# Designing a minibinder against a RelE/ParE family toxin

A tyrosine projects from one helix of this site, offering a ring to pack against and a hydroxyl for hydrogen bonding. It belongs to the target, a type II toxin-antitoxin system RelE/ParE family toxin from Bacteroidota. All structures and binding effects described here were computed, and none was measured.

Target sequence: MGAYKISKECEIDISEIYEYGIEKFGLKQAQEYLIGLHNLFQTLTENSGIGTDASEFYLTLKRFVYKSHMVFYLQSESGIFIVRTLSQKYGLRTSFDIIISKK

Starting binder, 75 residues: SSERAKRLERRAFRLVRSPRSSAEELADVLRELKREGVSPQLLQFFYPIWQPKAKNPALKGEAERFERLFQKVLQ

The predicted pose of the binder on its target:
Amino acid sequence: MGAYKISKECEIDISEIYEYGIEKFGLKQAQEYLIGLHNLFQTLTENSGIGTDASEFYLTLKRFVYKSHMVFYLQSESGIFIVRTLSQKYGLRTSFDIIISKK
Amino acid sequence: SSERAKRLERRAFRLVRSPRSSAEELADVLRELKREGVSPQLLQFFYPIWQPKAKNPALKGEAERFERLFQKVLQ
């Protein structure tokens, strides 16, 4: 069974989620949100097919909604690769440039 | 306690994002977070984030060291 890995862009996404959570909701809620993300990423590693197709942005890309965010990921032979974790306000309309803007 | 945990978590985020952080630096922060009573699940979150850098050939020795240090932090 593989483990999940996180893109460099997603590390920034997660750090920003943490800081926003502290600012708006406080440390406890920010910590719990990150724990929930970790648990979701582990679940996706074990059941990567539960996400929905997001290939309109990148071939074989999948997505899964977690509370106010959308997790974008790819399957790999050793597990999954978390590409981005974006606020749902970015939606599908602007996601292509955001998801792969560092390319 | 809350302020100390927040400071340590921010330091952990900085270390995992730094291309030159050492295994000992991150393990020390995670150990301090454990002493603060931070959930084991949150501590485990920082391990996968750091691992991609650990597969960099320039950091190979650090990856193996961090894995050993991290397992001791979780015990």
């Amino acid at each position: 069974m593989g483990a999940y890995k996180i893109s460099k862009e997603c590390e920034i996404d997660i750090s920003e989620i943490y800081e926003y959570g502290i600012e708006k909701f406080g440390l406890k809620q920010a910590q719990e949100y990150l724990i929930g993300l970790h648990n979701l990423f582990q679940t996706l590693t074990e059941n990567s097919g539960i996400g929905t197709d997001a290939s309109e942005f990148y071939l074989t890309l999948k997505r899964f909604v977690y509370k106010s965010h959308m997790v974008f990921y790819l399957q790999s032979e050793s597990g999954i690769f978390i590409v981005r974790t974006l606020s749902q306000k970015y939606g599908l309309r602007t996601s292509f440039d955001i998801i792969i803007s560092k390319k | 306690s809350s302020e100390r945990a927040k400071r340590l978590e921010r330091r952990a985020f900085r270390l995992v994002r730094s291309p030159r952080s050492s295994a000992e630096e991150l393990a020390d922060v995670l150990r301090e977070l454990k002493r603060e009573g931070v959930s084991p699940q949150l501590l485990q979150f920082f391990y996968p984030i750091w691992q991609p850098k650990a597969k960099n050939p320039a950091l190979k020795g650090e990856a193996e060291r961090f894995e050993r240090l991290f397992q001791k932090v979780l015990q």

Initially, binder helix 1 lay against that tyrosine, Y18, and its neighbors, while helix 3 reached from target L34 and I35 to the strand carrying Y4 and I6. Each step mutated the current lead and was compared with it.

## 1. A5S, R10F and F13L

With A5S, R10F and F13L in helix 1, the binder was predicted to bind far worse. Binder A5 had only grazed target L27 and Q31, but R10 had formed a salt bridge with target E19, and F13 had rested against I14, S15, Y18 and L34. The variant had no reliable pose, and the individual effects could not be separated.

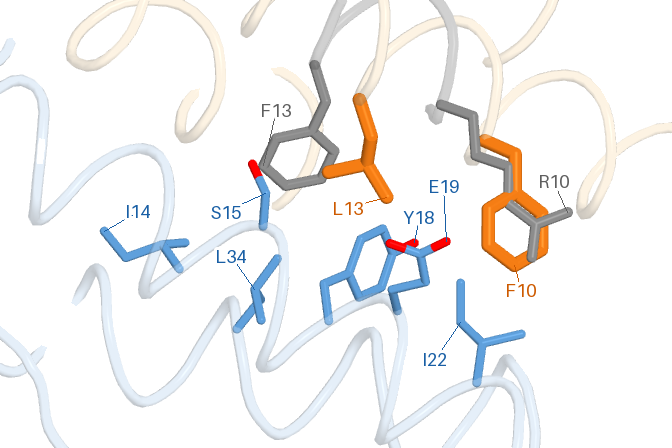
F13L and R10F near target S15, Y18, E19 and L34, with old side chains gray, new ones orange and target residues blue. Here and below, any dashes link polar atoms that lie close in one sampled model; the text counts only contacts that most of the models share.

## 2. P48H

P48H, in helix 3, raised predicted affinity sharply and became the current lead. Proline had touched target Y4; histidine kept that contact and reached target H38, while binder F45 also met Y4. Proline lacks the backbone amide hydrogen that a helix uses for hydrogen bonding, so its removal may have mattered more than the added packing.

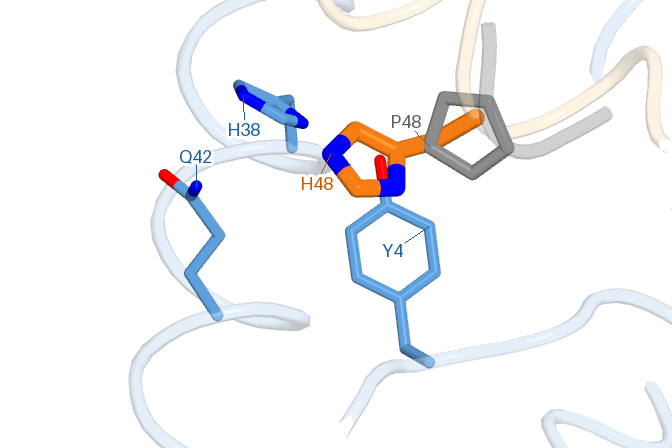
P48H beside target Y4, H38 and Q42.

## 3. E9N, F45N and H48L

The calculation strongly disfavored E9N, F45N and H48L together, and gave no dependable pose. Binder E9 had hydrogen-bonded to target Y18 and Q31, F45 had covered Y4, I14, L34, H38 and F41, and H48 had touched Y4 and H38. A small polar asparagine plausibly suited the largely nonpolar patch under position 45 poorly, although this step did not isolate it.

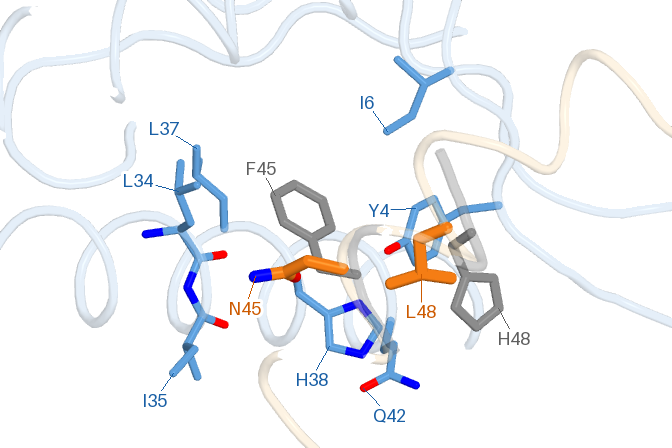
F45N and H48L, laid onto the earlier pose, near target Y4, L34 and H38.

## 4. Q41A

Q41A, in helix 3, left predicted affinity about level. Alanine still touched target I35 but gave up glutamine's hydrogen bond to N39, and binder F45 lost contact with Y4. That hydrogen bond appeared dispensable; the lead kept Q41.

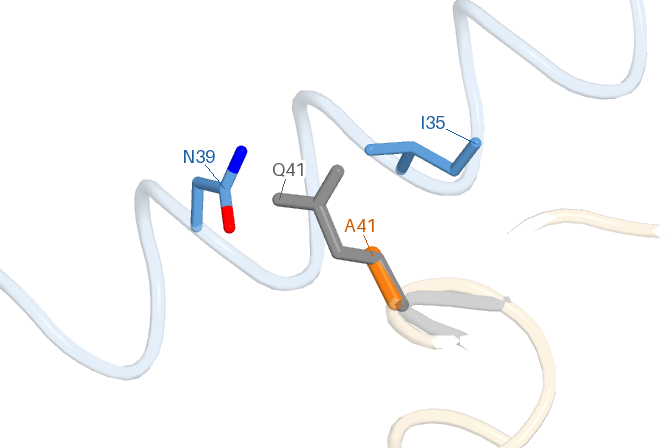
Q41A beside target I35 and N39.

## 5. F13I

The F13I variant was expected to be a much weaker binder. Isoleucine touched only target E19, abandoning the ring's contacts with I14, S15, Y18 and L34. Binder F46 moved against Y18 and L34, while H48 lost H38. Hydrophobicity alone was evidently insufficient, suggesting that phenylalanine's shape mattered.

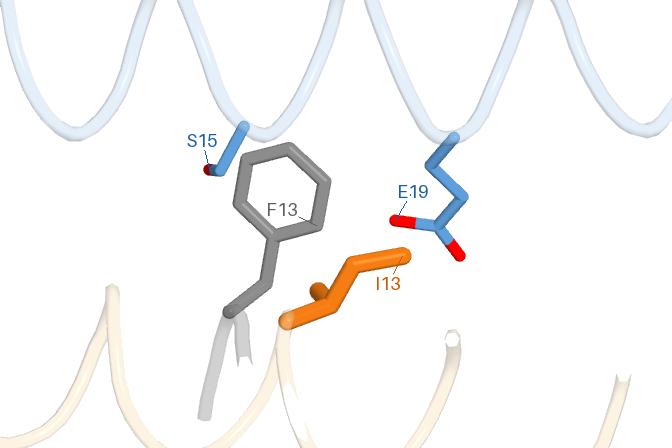
F13I near target S15 and E19, with the old binder laid onto the new pose.

## 6. H48L

H48L made little difference to predicted binding and was not adopted. Leucine retained target Y4 and lost H38. This suggested that step 2 owed more to removing proline than to reaching H38, and that step 3 suffered mainly from its other mutations.

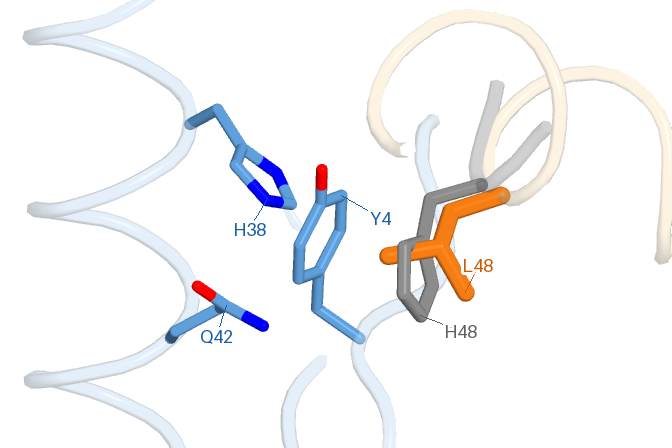
H48L beside target Y4, H38 and Q42.

## 7. R10F

Predicted affinity fell steeply with R10F alone. The ring lay against target Y18 and E19 but could not replace arginine's salt bridge, and binder I49 lost contact with target E11. A nonpolar group was probably a poor neighbor for the E19 carboxylate.

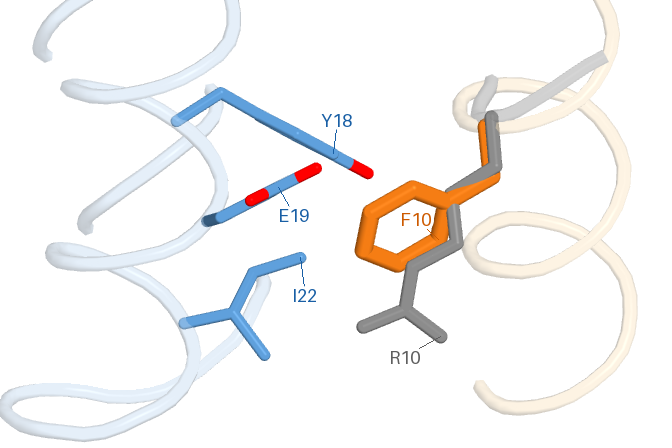
R10F beside target Y18, E19 and I22.

## 8. A54H

The calculation was essentially indifferent to A54H, in the loop after helix 3. Neither residue made lasting contact with the target. Binder F45 lost target Y4 and F41, and I49 lost E11, at no evident cost. The lead kept alanine.

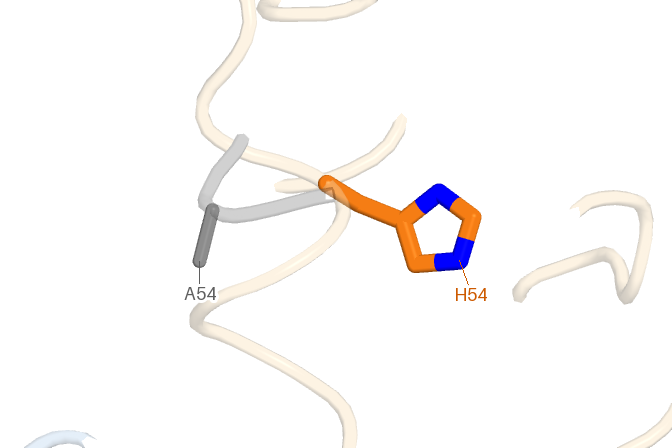
A54H, with the old binder laid onto the new pose and no target residue close enough to draw.

## 9. R10M

R10M was predicted to bind much worse. Methionine touched target Y18 and E19, as phenylalanine had, and binder F45 lost Y4. Since a flexible chain also failed to substitute for arginine, the missing charge pairing with E19 was the likeliest shared cause.

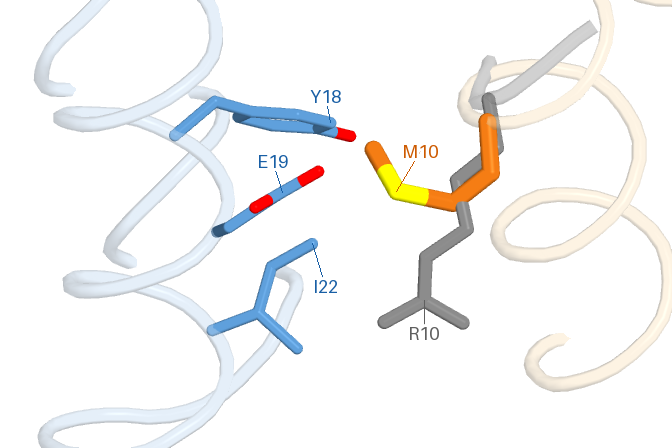
R10M beside target Y18, E19 and I22.

## 10. E9D, F13Y and H48F

Combining E9D, F13Y and H48F made the modelled interface deteriorate severely, leaving no trustworthy pose. Aspartate shortened the side chain that had reached target Y18 and Q31, tyrosine added a hydroxyl to the ring near I14 and L34, and phenylalanine replaced the histidine on Y4 and H38. Reduced reach or crowding could have contributed, but no single mutation could be blamed.

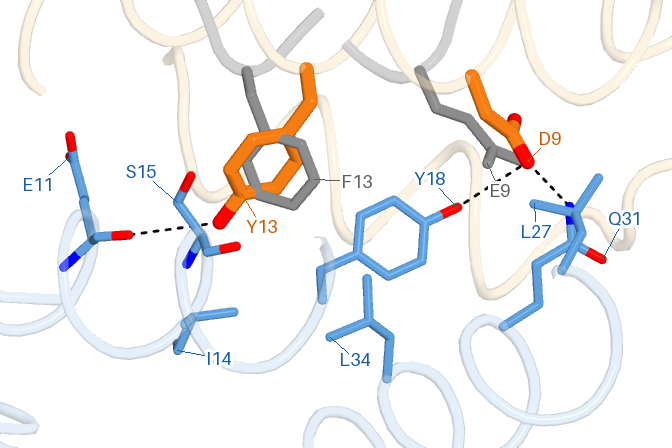
F13Y and E9D near target I14, Y18, Q31 and L34.

## 11. Q41A, H48N and I49A

Q41A, H48N and I49A, all in helix 3, were together predicted to bind about as well as the lead, which was retained. Binder A41 kept target I35 without the N39 hydrogen bond, N48 kept only Y4, and A49 merely brushed I6 and E11, where isoleucine had packed. Nearby, binder S39 replaced L42 against I35, and F45 traded Y4 and L34 for I6. This stretch seemed able to accommodate smaller side chains.

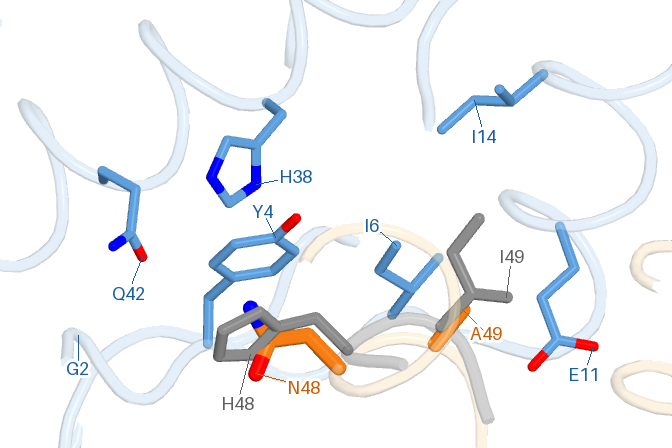
H48N and I49A near target Y4, I6, E11 and H38.

## 12. F13W

F13W was heavily disfavored by the calculation. Tryptophan preserved contact with target I14, S15 and Y18 but missed L34; binder F45 also lost Y4, and I49 lost I6. Like isoleucine, the larger ring did not reach L34, suggesting a space closely matched to phenylalanine.

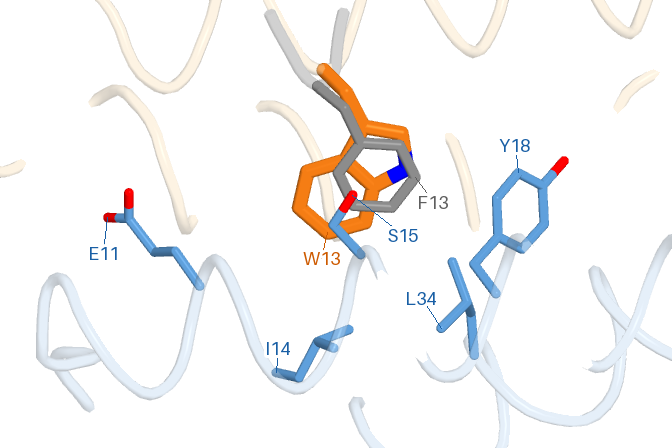
F13W among target I14, S15, Y18 and L34.

## 13. E9R

With E9R, the design was expected to be a far weaker binder. Arginine lost the hydrogen bonds to target Y18 and Q31 and only skimmed I22. The pose shifted: binder R10 lost its E19 salt bridge, F13 left L34, and K6 left I22. New backbone hydrogen bonds from binder G37 and S39 to target Q31 did not compensate. Glutamate, a hydrogen-bond acceptor, probably helped position helix 1.

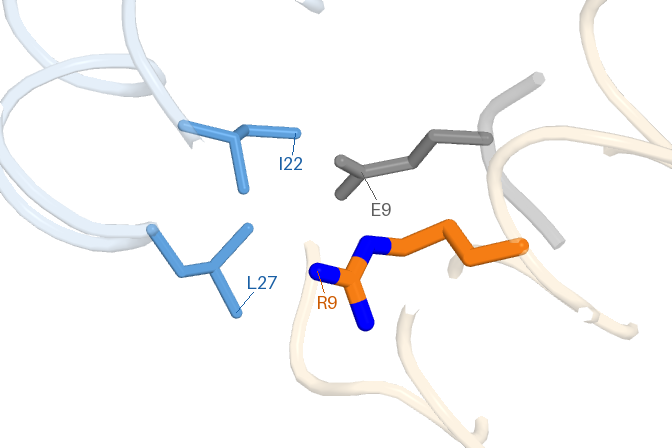
E9R near target I22 and L27, with the old binder laid onto the new pose.

## 14. E9H

E9H also caused a large fall in predicted affinity. Histidine still hydrogen-bonded to target Y18 but lost Q31, and binder H48 and I49 lost H38 and I6, respectively. Salt bridges appeared between binder K6 and target E23, and binder R17 and target E11, without offsetting the loss. Engaging Y18 and Q31 together seemed to be what both replacements lacked.

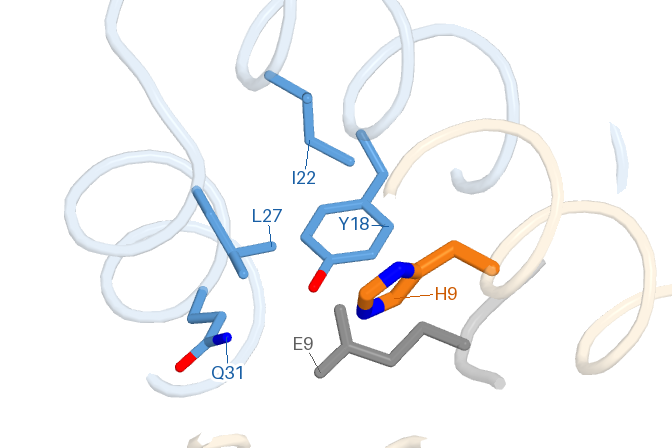
E9H near target Y18, I22 and Q31.

## 15. F45L

The modelled interface improved with F45L, which joined the current lead. Leucine kept target I14 and L34 while releasing Y4, H38 and F41. Binder Q41 and Q44 now engaged H38, the latter through a hydrogen bond, as H48 lost it. Binder S39 again replaced L42 against I35, and I49 lost I6. The smaller hydrophobic residue may have let helix 3 settle differently, though the contacts did not clearly explain the gain.

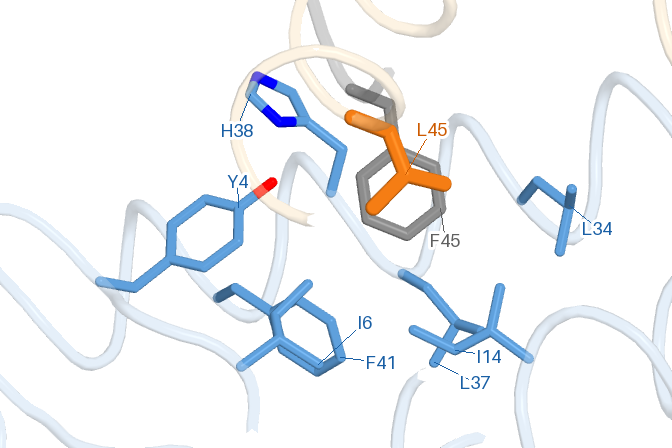
F45L among target Y4, I14, L34, H38 and F41.

## 16. K6I, Q44R and P52S

K6I, Q44R and P52S together were predicted to bind better, and all were carried forward. In helix 1, isoleucine kept lysine's contact with target I22 and added L27, a fitting nonpolar match. In helix 3, R44 stayed against target H38 without glutamine's hydrogen bond. Binder P52 had scarcely reached target I6, whereas serine packed against K5 and I6 and hydrogen-bonded to the I6 backbone.

Elsewhere, binder V16 met target E11 and Q41 bonded to N39, while L45 lost I14, H48 lost a hydrogen bond to the Y4 backbone, and K53 lost a salt bridge with E11. The gain could be credited only to the combination.

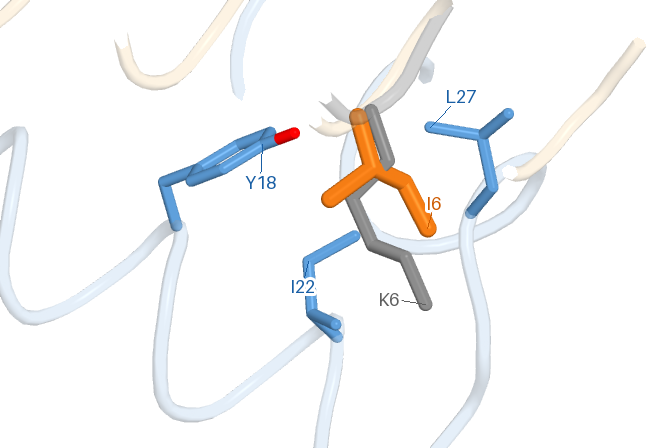
K6I beside target Y18, I22 and L27.

## 17. S2H

Predicted affinity barely moved with S2H, at the start of helix 1. Histidine rested on target L27, which serine had only grazed, but this peripheral contact apparently added little. The lead kept serine.

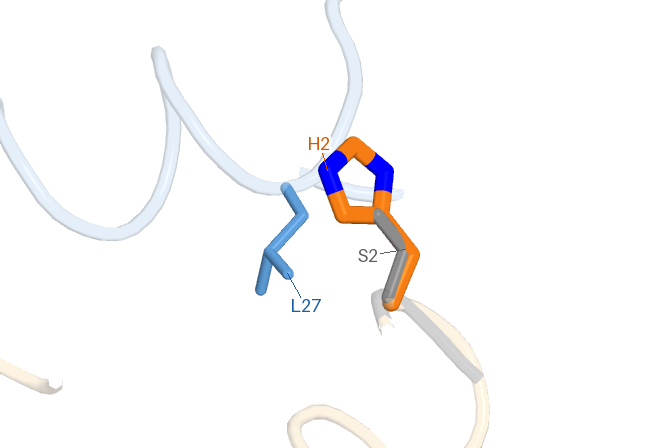
S2H beside target L27.

## What the predictions favor

The best design came from step 16 and carried K6I, Q44R, F45L, P48H and P52S. It had a confidently modelled interface and was predicted to bind far better than the starting binder.

Final sequence: SSERAIRLERRAFRLVRSPRSSAEELADVLRELKREGVSPQLLRLFYHIWQSKAKNPALKGEAERFERLFQKVLQ

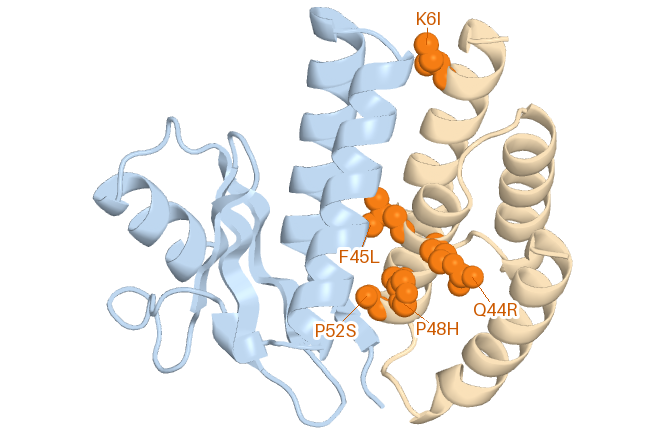
The final complex, with the target pale blue, the binder pale orange and side chains that differ from the start as orange spheres.

On binder helix 1, the predictions favored glutamate at 9 to engage target Y18 and Q31, arginine at 10 to pair with E19, and phenylalanine at 13 to fit among I14, S15, Y18 and L34. Every tested variant that altered one of these was strongly disfavored, so avoid trading their hydrogen bonds, charge or shape for other contacts.

Helix 3 was more adaptable. The calculation preferred leucine to phenylalanine at 45, against target L34, and disfavored proline at 48, where histidine, leucine and, in combination, asparagine served similarly against Y4. Isoleucine at 6 facing target I22 and L27, arginine at 44 on H38, and serine at 52 along the target strand were favored as a set. The substitutions tried at binder positions 2, 41, 49 and 54 offered no predicted advantage.